# Reshaping a nanobody against a SoxZ domain-containing protein

The target is a sulphur oxidation protein SoxZ domain-containing protein from Alphaproteobacteria.

Target sequence: MSTPRIRLPESASEGEEIEIRTLLTHPMITGVSSDDPRDMLTRFEARMNGETVFAYDFANGSAANPTFIFFVRAAAPGEFSFTWTHEDGQSVSAEESVRIS

Starting nanobody, numbered sequentially along the chain: QVQLQESGGGLVQAGESLRLSCAASGGTSSFYLMGWFRQAPGKEREFVASINWRVGAIYAMDFVKGRFTISRDNSKNTLYLQMNSLKPEDTAVYYCAAQRNLGSVNTASWWQYWGQGTQVTVSS

The two are predicted to dock like this:
Amino acid sequence: MSTPRIRLPESASEGEEIEIRTLLTHPMITGVSSDDPRDMLTRFEARMNGETVFAYDFANGSAANPTFIFFVRAAAPGEFSFTWTHEDGQSVSAEESVRIS
Amino acid sequence: QVQLQESGGGLVQAGESLRLSCAASGGTSSFYLMGWFRQAPGKEREFVASINWRVGAIYAMDFVKGRFTISRDNSKNTLYLQMNSLKPEDTAVYYCAAQRNLGSVNTASWWQYWGQGTQVTVSS
């Protein structure tokens, strides 16, 4: 199980637009064009302070090693969580904090 | 009654720019997301970019990243798509859309409100 890579600023002003970059190493194997067993994520979700700020549903055409770059207006307390859900119901998560001033 | 009205489409040459507008009315304060989809002839409707109407988060698909910029004018309830460095493969009907209940950005069935579309044609 790979550790997600998250890039976001250490700190931000309240209301400042910040860039968030995420990467999860994952093969995204559909099983349609090869003998390899199907191994697909279904959803990525980012939350700030418990509220979903970005979500994406994966499909058969989704590339391996999914990467997202998105922007969020920062708000205190600045607690972020990121979740990738697999078709089998398991998930990988990461948590990050941004110091909000 | 929610209404979304696109404008700004047209015929342009490759490399040129267009700015699409979407005027929204009828309860826009309750939107979670607004965004743009496009549909080329013979293809499925495809998510392009979104802005979270509550927290300002934006996202654009890789195939337009760096070329298209989504933005809003809160005072006019207007959503924009600035489209630079246009390519023939960008030719499509572009639809403005909105979600009241946050689902995902790219699954069209989560988007409850749709404009009628505006045609963008990019010639080589």

All structures and effects described here are computational predictions, and none has been checked by experiment.

## CDR2 and CDR3 along the target's strands

The first round, I58V/S104Y, is predicted to diminish binding. In the starting nanobody, which serves as the template, I58 in CDR2 forms a backbone hydrogen bond with target F71, while S104 in CDR3 rests against target Y56 and hydrogen bonds to target D57. The variant has no reliable docked structure. Tyrosine may be too bulky for the serine's place, and the template is unchanged.

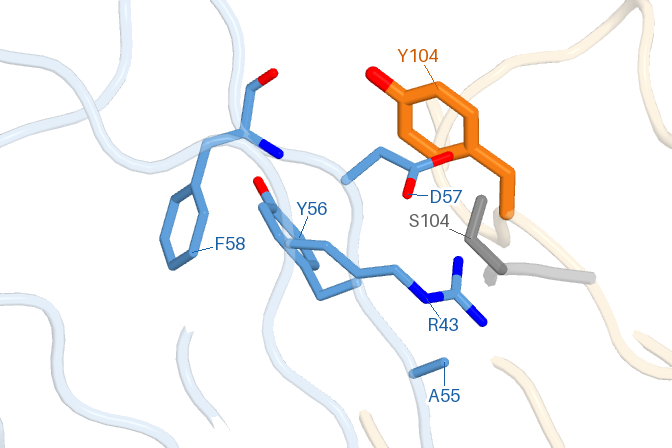
S104Y overlaid on the earlier pose, with the old side chain gray, the new one orange and target residues including Y56 and D57 blue. Throughout, dashed lines are the polar contacts of just the one model drawn; the text goes by what most predictions agree on, which may be fewer bonds.

Y32F/L102V is also predicted to diminish binding and is set aside. Binder Y32 in CDR1 only grazes target E51, and L102 in CDR3 lies against target T52. The substitutions remove a hydroxyl and shorten a hydrophobic side chain, but without a dependable model of the complex the cause remains unclear.

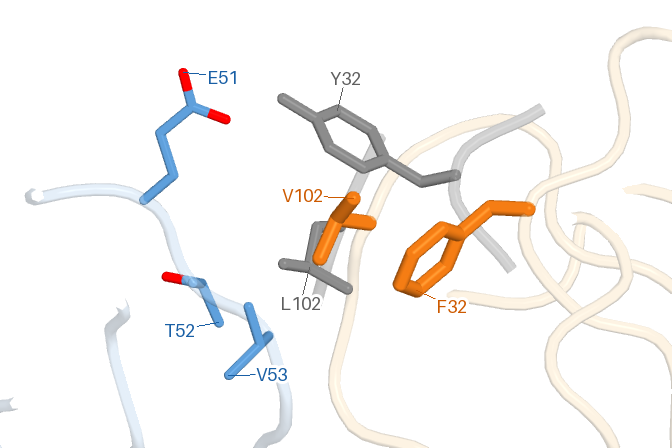
Y32F and L102V near target E51, T52 and V53.

A57V/G103R is predicted to boost binding greatly and becomes the template. Binder A57 touches target V53 and V72; valine keeps these contacts and reaches F54 and F70, suggesting that alanine leaves a hydrophobic hollow underfilled. In CDR3, G103 hardly meets the target, whereas R103 makes a backbone-mediated hydrogen bond with target R43. Binder Y32 and R54 also engage target E51, by a hydrogen bond and a salt bridge respectively. Either substitution could contribute.

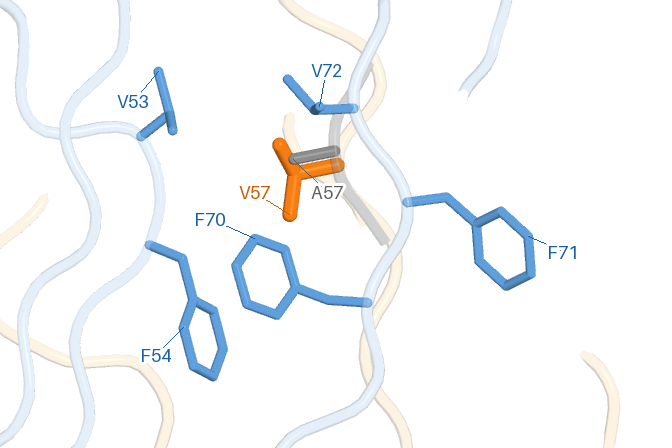
A57V among target V53, F54, F70 and V72.

Y32R/I58V leaves predicted binding essentially unchanged, so the template stays. Binder R32 replaces the tyrosine's hydrogen bond to target E51 with a salt bridge and still bonds to the target T52 backbone. V58 preserves the main-chain bond to target F71, which needs no particular side chain. Valine's tolerance here casts suspicion on S104Y in the first round, although the templates differ.

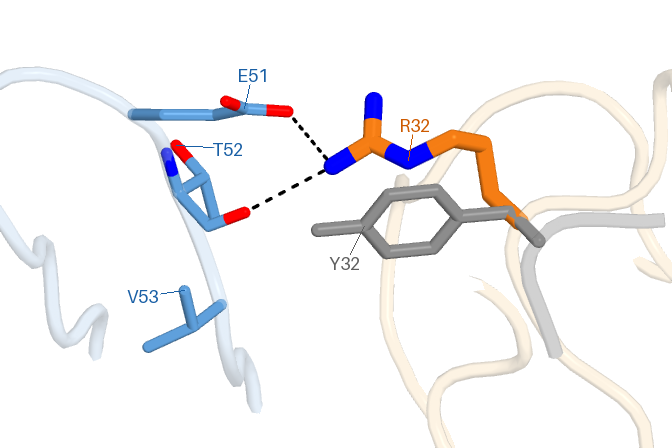
Y32R beside target E51, T52 and V53.

With G56Y/L102N, the prediction is a boost in binding, and the pair is carried forward. Binder G56 in CDR2 has little contact, but tyrosine lies against target R73 and forms a backbone hydrogen bond with it. Aromatic rings generally pair well with arginine. Binder N102 gives up leucine's packing against target V53 and F54 and hydrogen bonds to the T52 backbone. Together, these gains appear to outweigh losses that include binder R54's salt bridge.

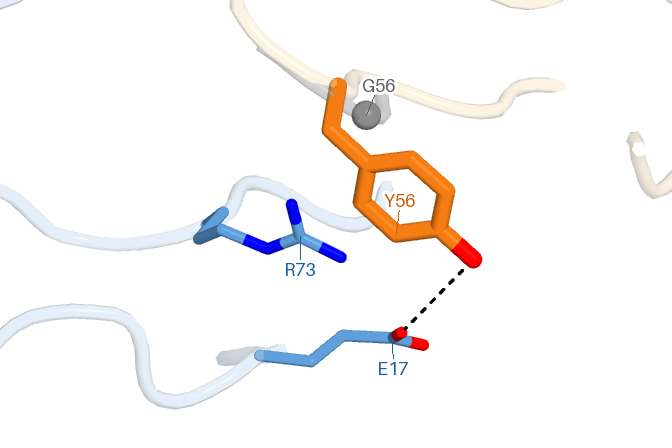
Binder G56Y near target E17 and R73.

## The aromatic patch and its neighbors

Y32H/Y59T is predicted to diminish binding sharply. Binder Y59 in CDR2 spreads across target F54, Y56, F68, I69 and F70, while the smaller threonine reaches only F54 and F70. Position 32 is marginal with either residue, so reduced coverage of this largely aromatic patch is a plausible cause. Binder W110 also loses a hydrogen bond to target D57. Neither substitution is kept.

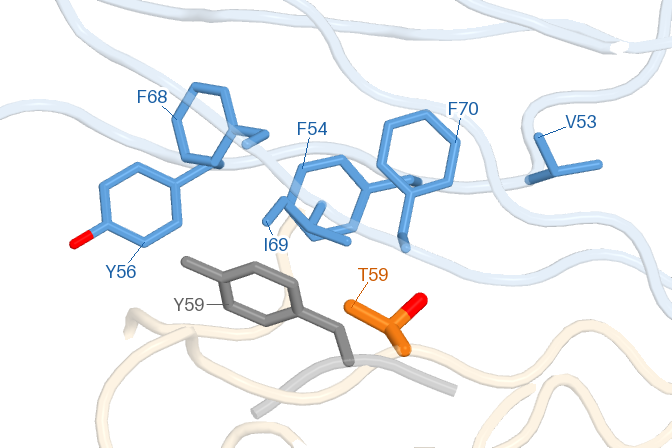
Y59T against target F54, Y56, F68, I69 and F70.

A large drop in predicted binding follows I58F/T107Y, which is discarded. Binder F58 retains the contacts with target F71 and also touches E17, though a phenyl ring offers a carboxylate little. In CDR3, T107 hydrogen bonds to target D57, whereas tyrosine merely rests against it, and binder W110's bond to D57 disappears too. Poorer polar pairing around this aspartate may explain the drop.

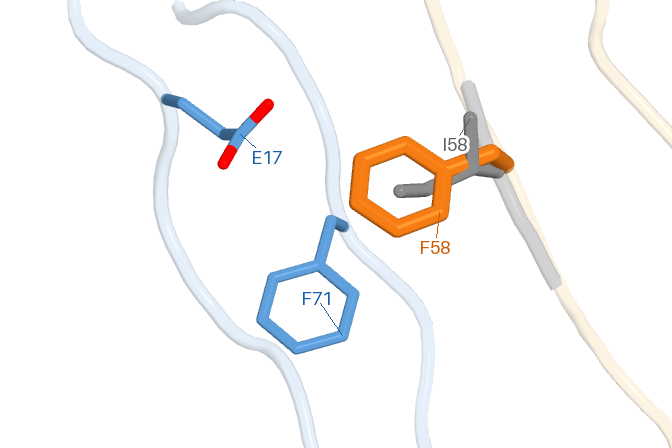
I58F beside target E17 and F71.

Y59V/S104K is predicted to diminish binding severely, and the template stands. The pair removes the binder's broad ring from the aromatic patch and replaces a serine that now hydrogen bonds to target R43 as well as D57. Lysine might seem suited to D57, but it is long and would bring positive charge near R43. No credible pose emerges to test that idea.

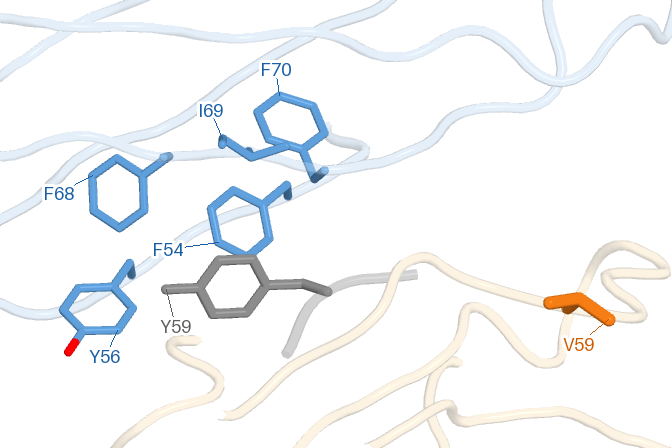
Y59V overlaid on the earlier pose, near target F54, Y56, F68 and F70.

For V57I/N102Q, the model again predicts greatly diminished binding, and both are dropped. Each substitution adds just one carbon: at binder 57, which contacts target V53 and V72, and at binder 102, whose amide bonds to the target T52 backbone. A longer amide could miss its partner, or isoleucine could fit awkwardly, but the placement is too uncertain to tell.

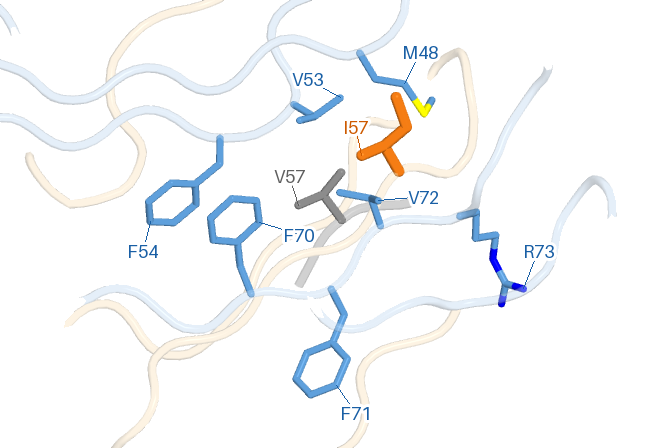
V57I near target V53, F54, F70 and V72.

W53L/I58R/W111Y is predicted to boost binding and supplies the next template. Binder R58 keeps the packing and backbone bond with target F71 and adds a salt bridge to E17, supplying the complementary charge that isoleucine, valine and phenylalanine lack. Binder positions 53 in CDR2 and 111 in CDR3 have no consistent target contact before or after. The salt bridge is therefore the likeliest benefit, although it is not tested alone and binder Y56 loses its backbone bond to target R73.

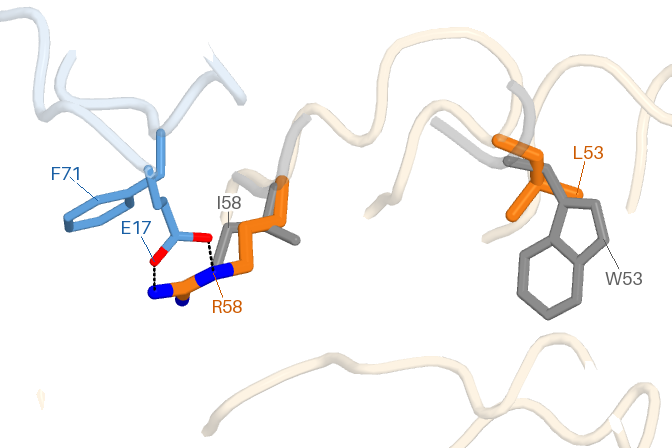
I58R and W53L, with target E17 and F71.

Y32P/Y59R is predicted to diminish binding markedly and is not adopted. Proline loses binder Y32's faint contact with target E51, and R59 touches only target Y56 on the aromatic patch. The nanobody shifts, pulling its V57 away from target V53 and V72 and its Y56 away from target R73. New bonds from binder R54 to target E51 and R73 apparently cannot compensate.

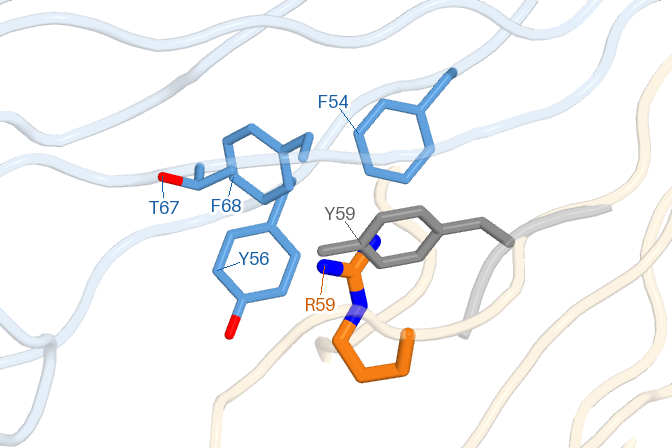
Y59R near target F54, Y56 and F68, with the old binder overlaid on the new pose.

## CDR3 hydrogen bonds and the hydrophobic hollow

The next pair, N102Y/T107S, is predicted to diminish binding. Binder Y102 trades the hydrogen bond to the target T52 backbone for one to A55 and packs against T52, F54 and A55. S107 retains threonine's bond to target D57. The local contacts do not explain the decline, though in CDR2, R58 loses packing with target F71 and Y59 with target F70. The template keeps N102 and T107.

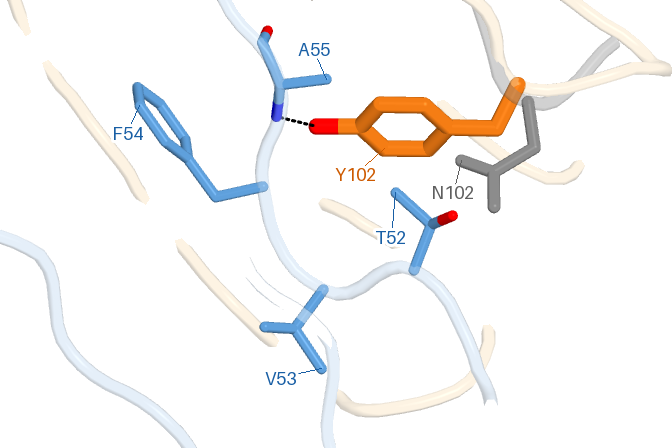
N102Y along target T52, V53, F54 and A55.

Y59L/S104N/N106E brings a steep fall in predicted binding and is rejected. In the template, binder Y59 covers the aromatic patch, S104 bonds to target D57, and N106 in CDR3 touches target Y56 and bonds to the D57 backbone. The variant cannot be placed with confidence. Glutamate next to the target's aspartate could be repulsive, but the other substitutions disturb established contacts too.

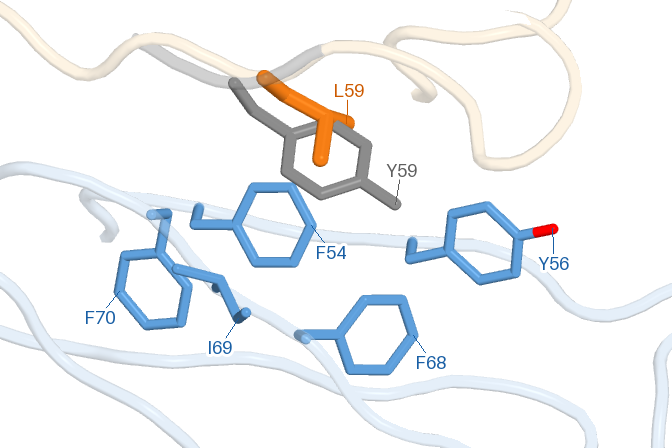
Y59L near target F54, Y56, F68 and F70.

V57L alone is predicted to boost binding, so it enters the template. At this stage the binder's valine contacts only target V53 and V72, while leucine also reaches F54 and F70. Here the gain belongs to a single substitution. Leucine branches farther from the backbone than valine or isoleucine, which may let it fill the hollow without crowding the entrance.

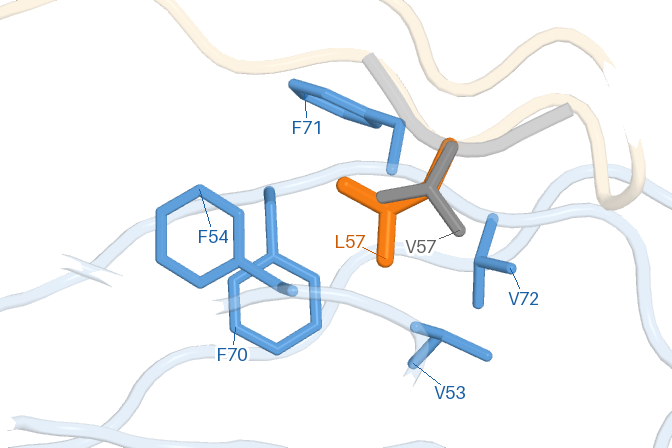
V57L among target V53, F54, F70 and V72.

Y59N has no appreciable effect on predicted binding, and the template retains tyrosine. Binder N59 keeps contact with target F54 but gives up Y56, F68 and F70. In exchange, it hydrogen bonds to the target I69 backbone, and the binder's framework F47 meets target Y56. A ring is thus not essential here: these new contacts seem to offset the lost packing.

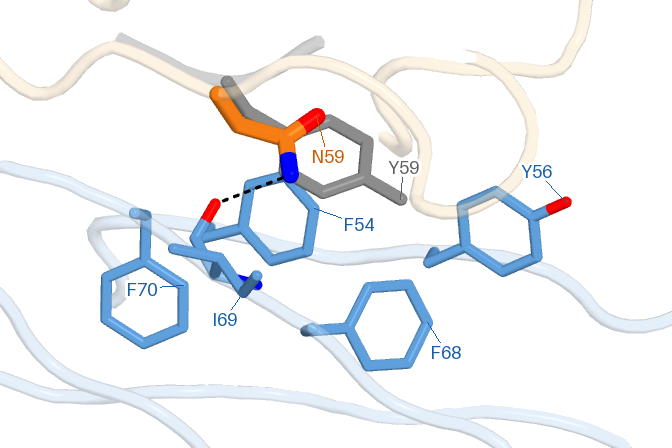
Y59N beside target F54, Y56, F68, I69 and F70.

L57Y/N106D is predicted to diminish binding drastically and goes no further. Binder L57 sits snugly among hydrophobic side chains, where tyrosine would introduce both bulk and a hydroxyl. At binder 106, aspartate replaces the amide that bonds to the target D57 backbone, putting like charges close together. Both explanations are tentative, since no trustworthy pose is found.

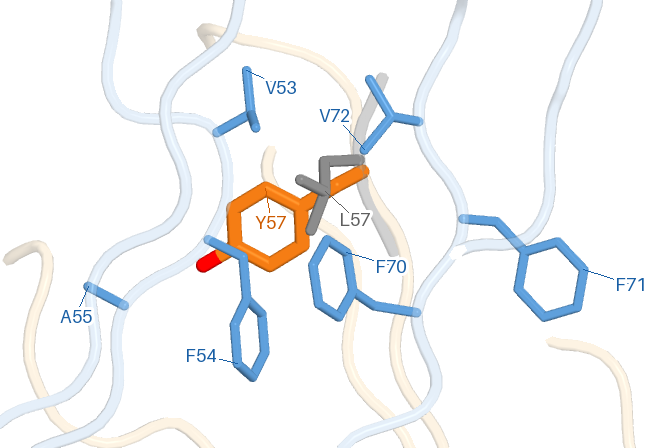
L57Y near target V53, F54, F70 and V72.

Y56T/L57F/W110A is likewise predicted to diminish binding strongly, leaving the template in place. Binder T56 still touches target R73 and gains a backbone bond to it, while A110 loses only a glancing contact with target D57. Binder F57 keeps target F54, F70 and V72 but loses V53. Binder V55 also parts from target M48, and S104 stops packing against target Y56 and D57. An oversized ring may be unsettling both loops, though its effect is not isolated.

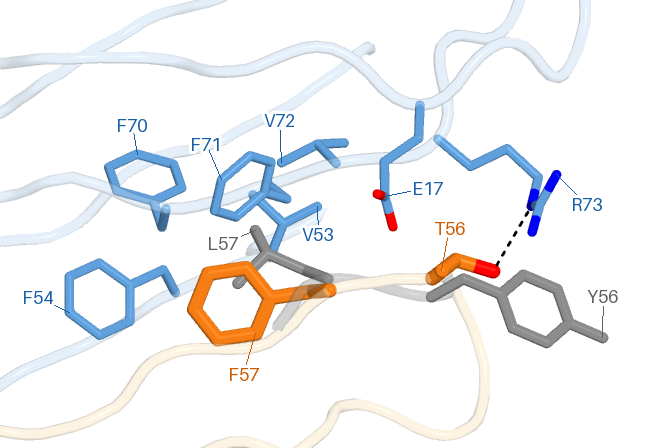
Binder L57F and Y56T near target V53, F54, F70, V72 and R73.

With R58N/S104N/T107R, predicted binding is much diminished, and none of the three is retained. The variant removes the charge that pairs with target E17 and replaces the small hydroxyl-bearing binder residues that bond to target D57. It yields no convincing complex, as with every variant that alters S104, although that serine is never changed alone.

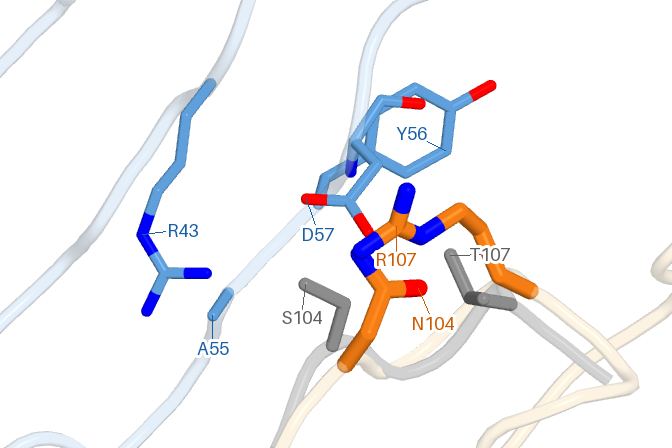
S104N and T107R overlaid on the earlier pose, near target R43, Y56 and D57.

On its own, L57R is predicted to diminish binding profoundly, so leucine stays. The binder's leucine is surrounded by target V53, F54, F70 and V72, none of which can offer arginine a countercharge. No reliable pose remains, consistent with the high cost of burying a long, charged side chain among nonpolar ones.

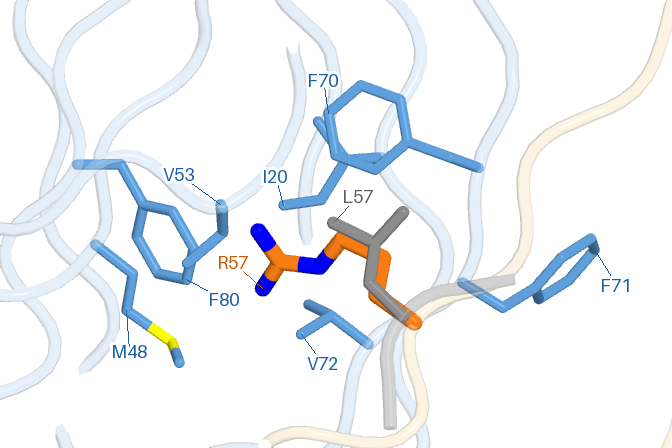
L57R overlaid on the earlier pose, near target M48, V53, F70 and V72.

## The interface as a whole

The best design carries W53L/G56Y/A57L/I58R/L102N/G103R/W111Y. Its interface is modelled with confidence, and it is predicted to bind far better than the starting nanobody.

Its sequence is: QVQLQESGGGLVQAGESLRLSCAASGGTSSFYLMGWFRQAPGKEREFVASINLRVYLRYAMDFVKGRFTISRDNSKNTLYLQMNSLKPEDTAVYYCAAQRNNRSVNTASWYQYWGQGTQVTVSS

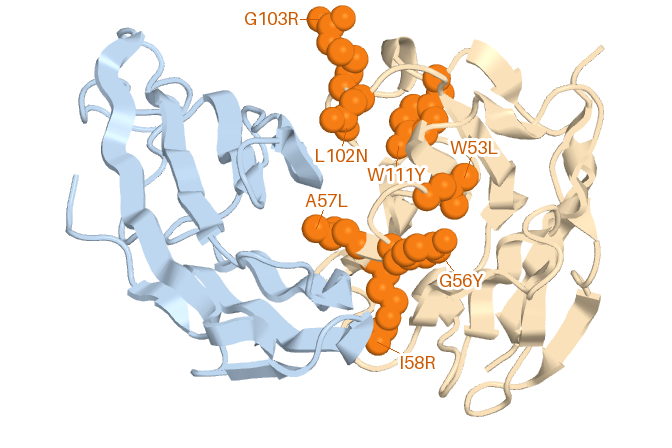
The final complex, with the target pale blue, the binder pale orange and side chains that differ from the start as orange spheres.

The predictions favor a binder that follows the target's strands, with backbone hydrogen bonds from binder 58 to target F71 and from binder V105 to target A55. The clearest side-chain preference is at binder 57, where leucine fills the hollow formed by target V53, F54, F70 and V72. Arginine is strongly disfavored there, and variants carrying isoleucine or an aromatic residue also fare badly, though always alongside other changes.

Beside the hollow, the favored design places tyrosine at binder 56 against target R73 and arginine at 58 against target E17. Binder 59 can cover the aromatic patch with tyrosine or bond to the target I69 backbone with asparagine. Variants with threonine, valine, leucine or arginine there all rank far lower.

In CDR3, the predictions favor compact polar residues: N102 for the target T52 backbone, and S104, N106 and T107 around target D57. Judging from the combined substitutions, it is best to avoid larger side chains at binder 104 and 107 and negative charge at 106.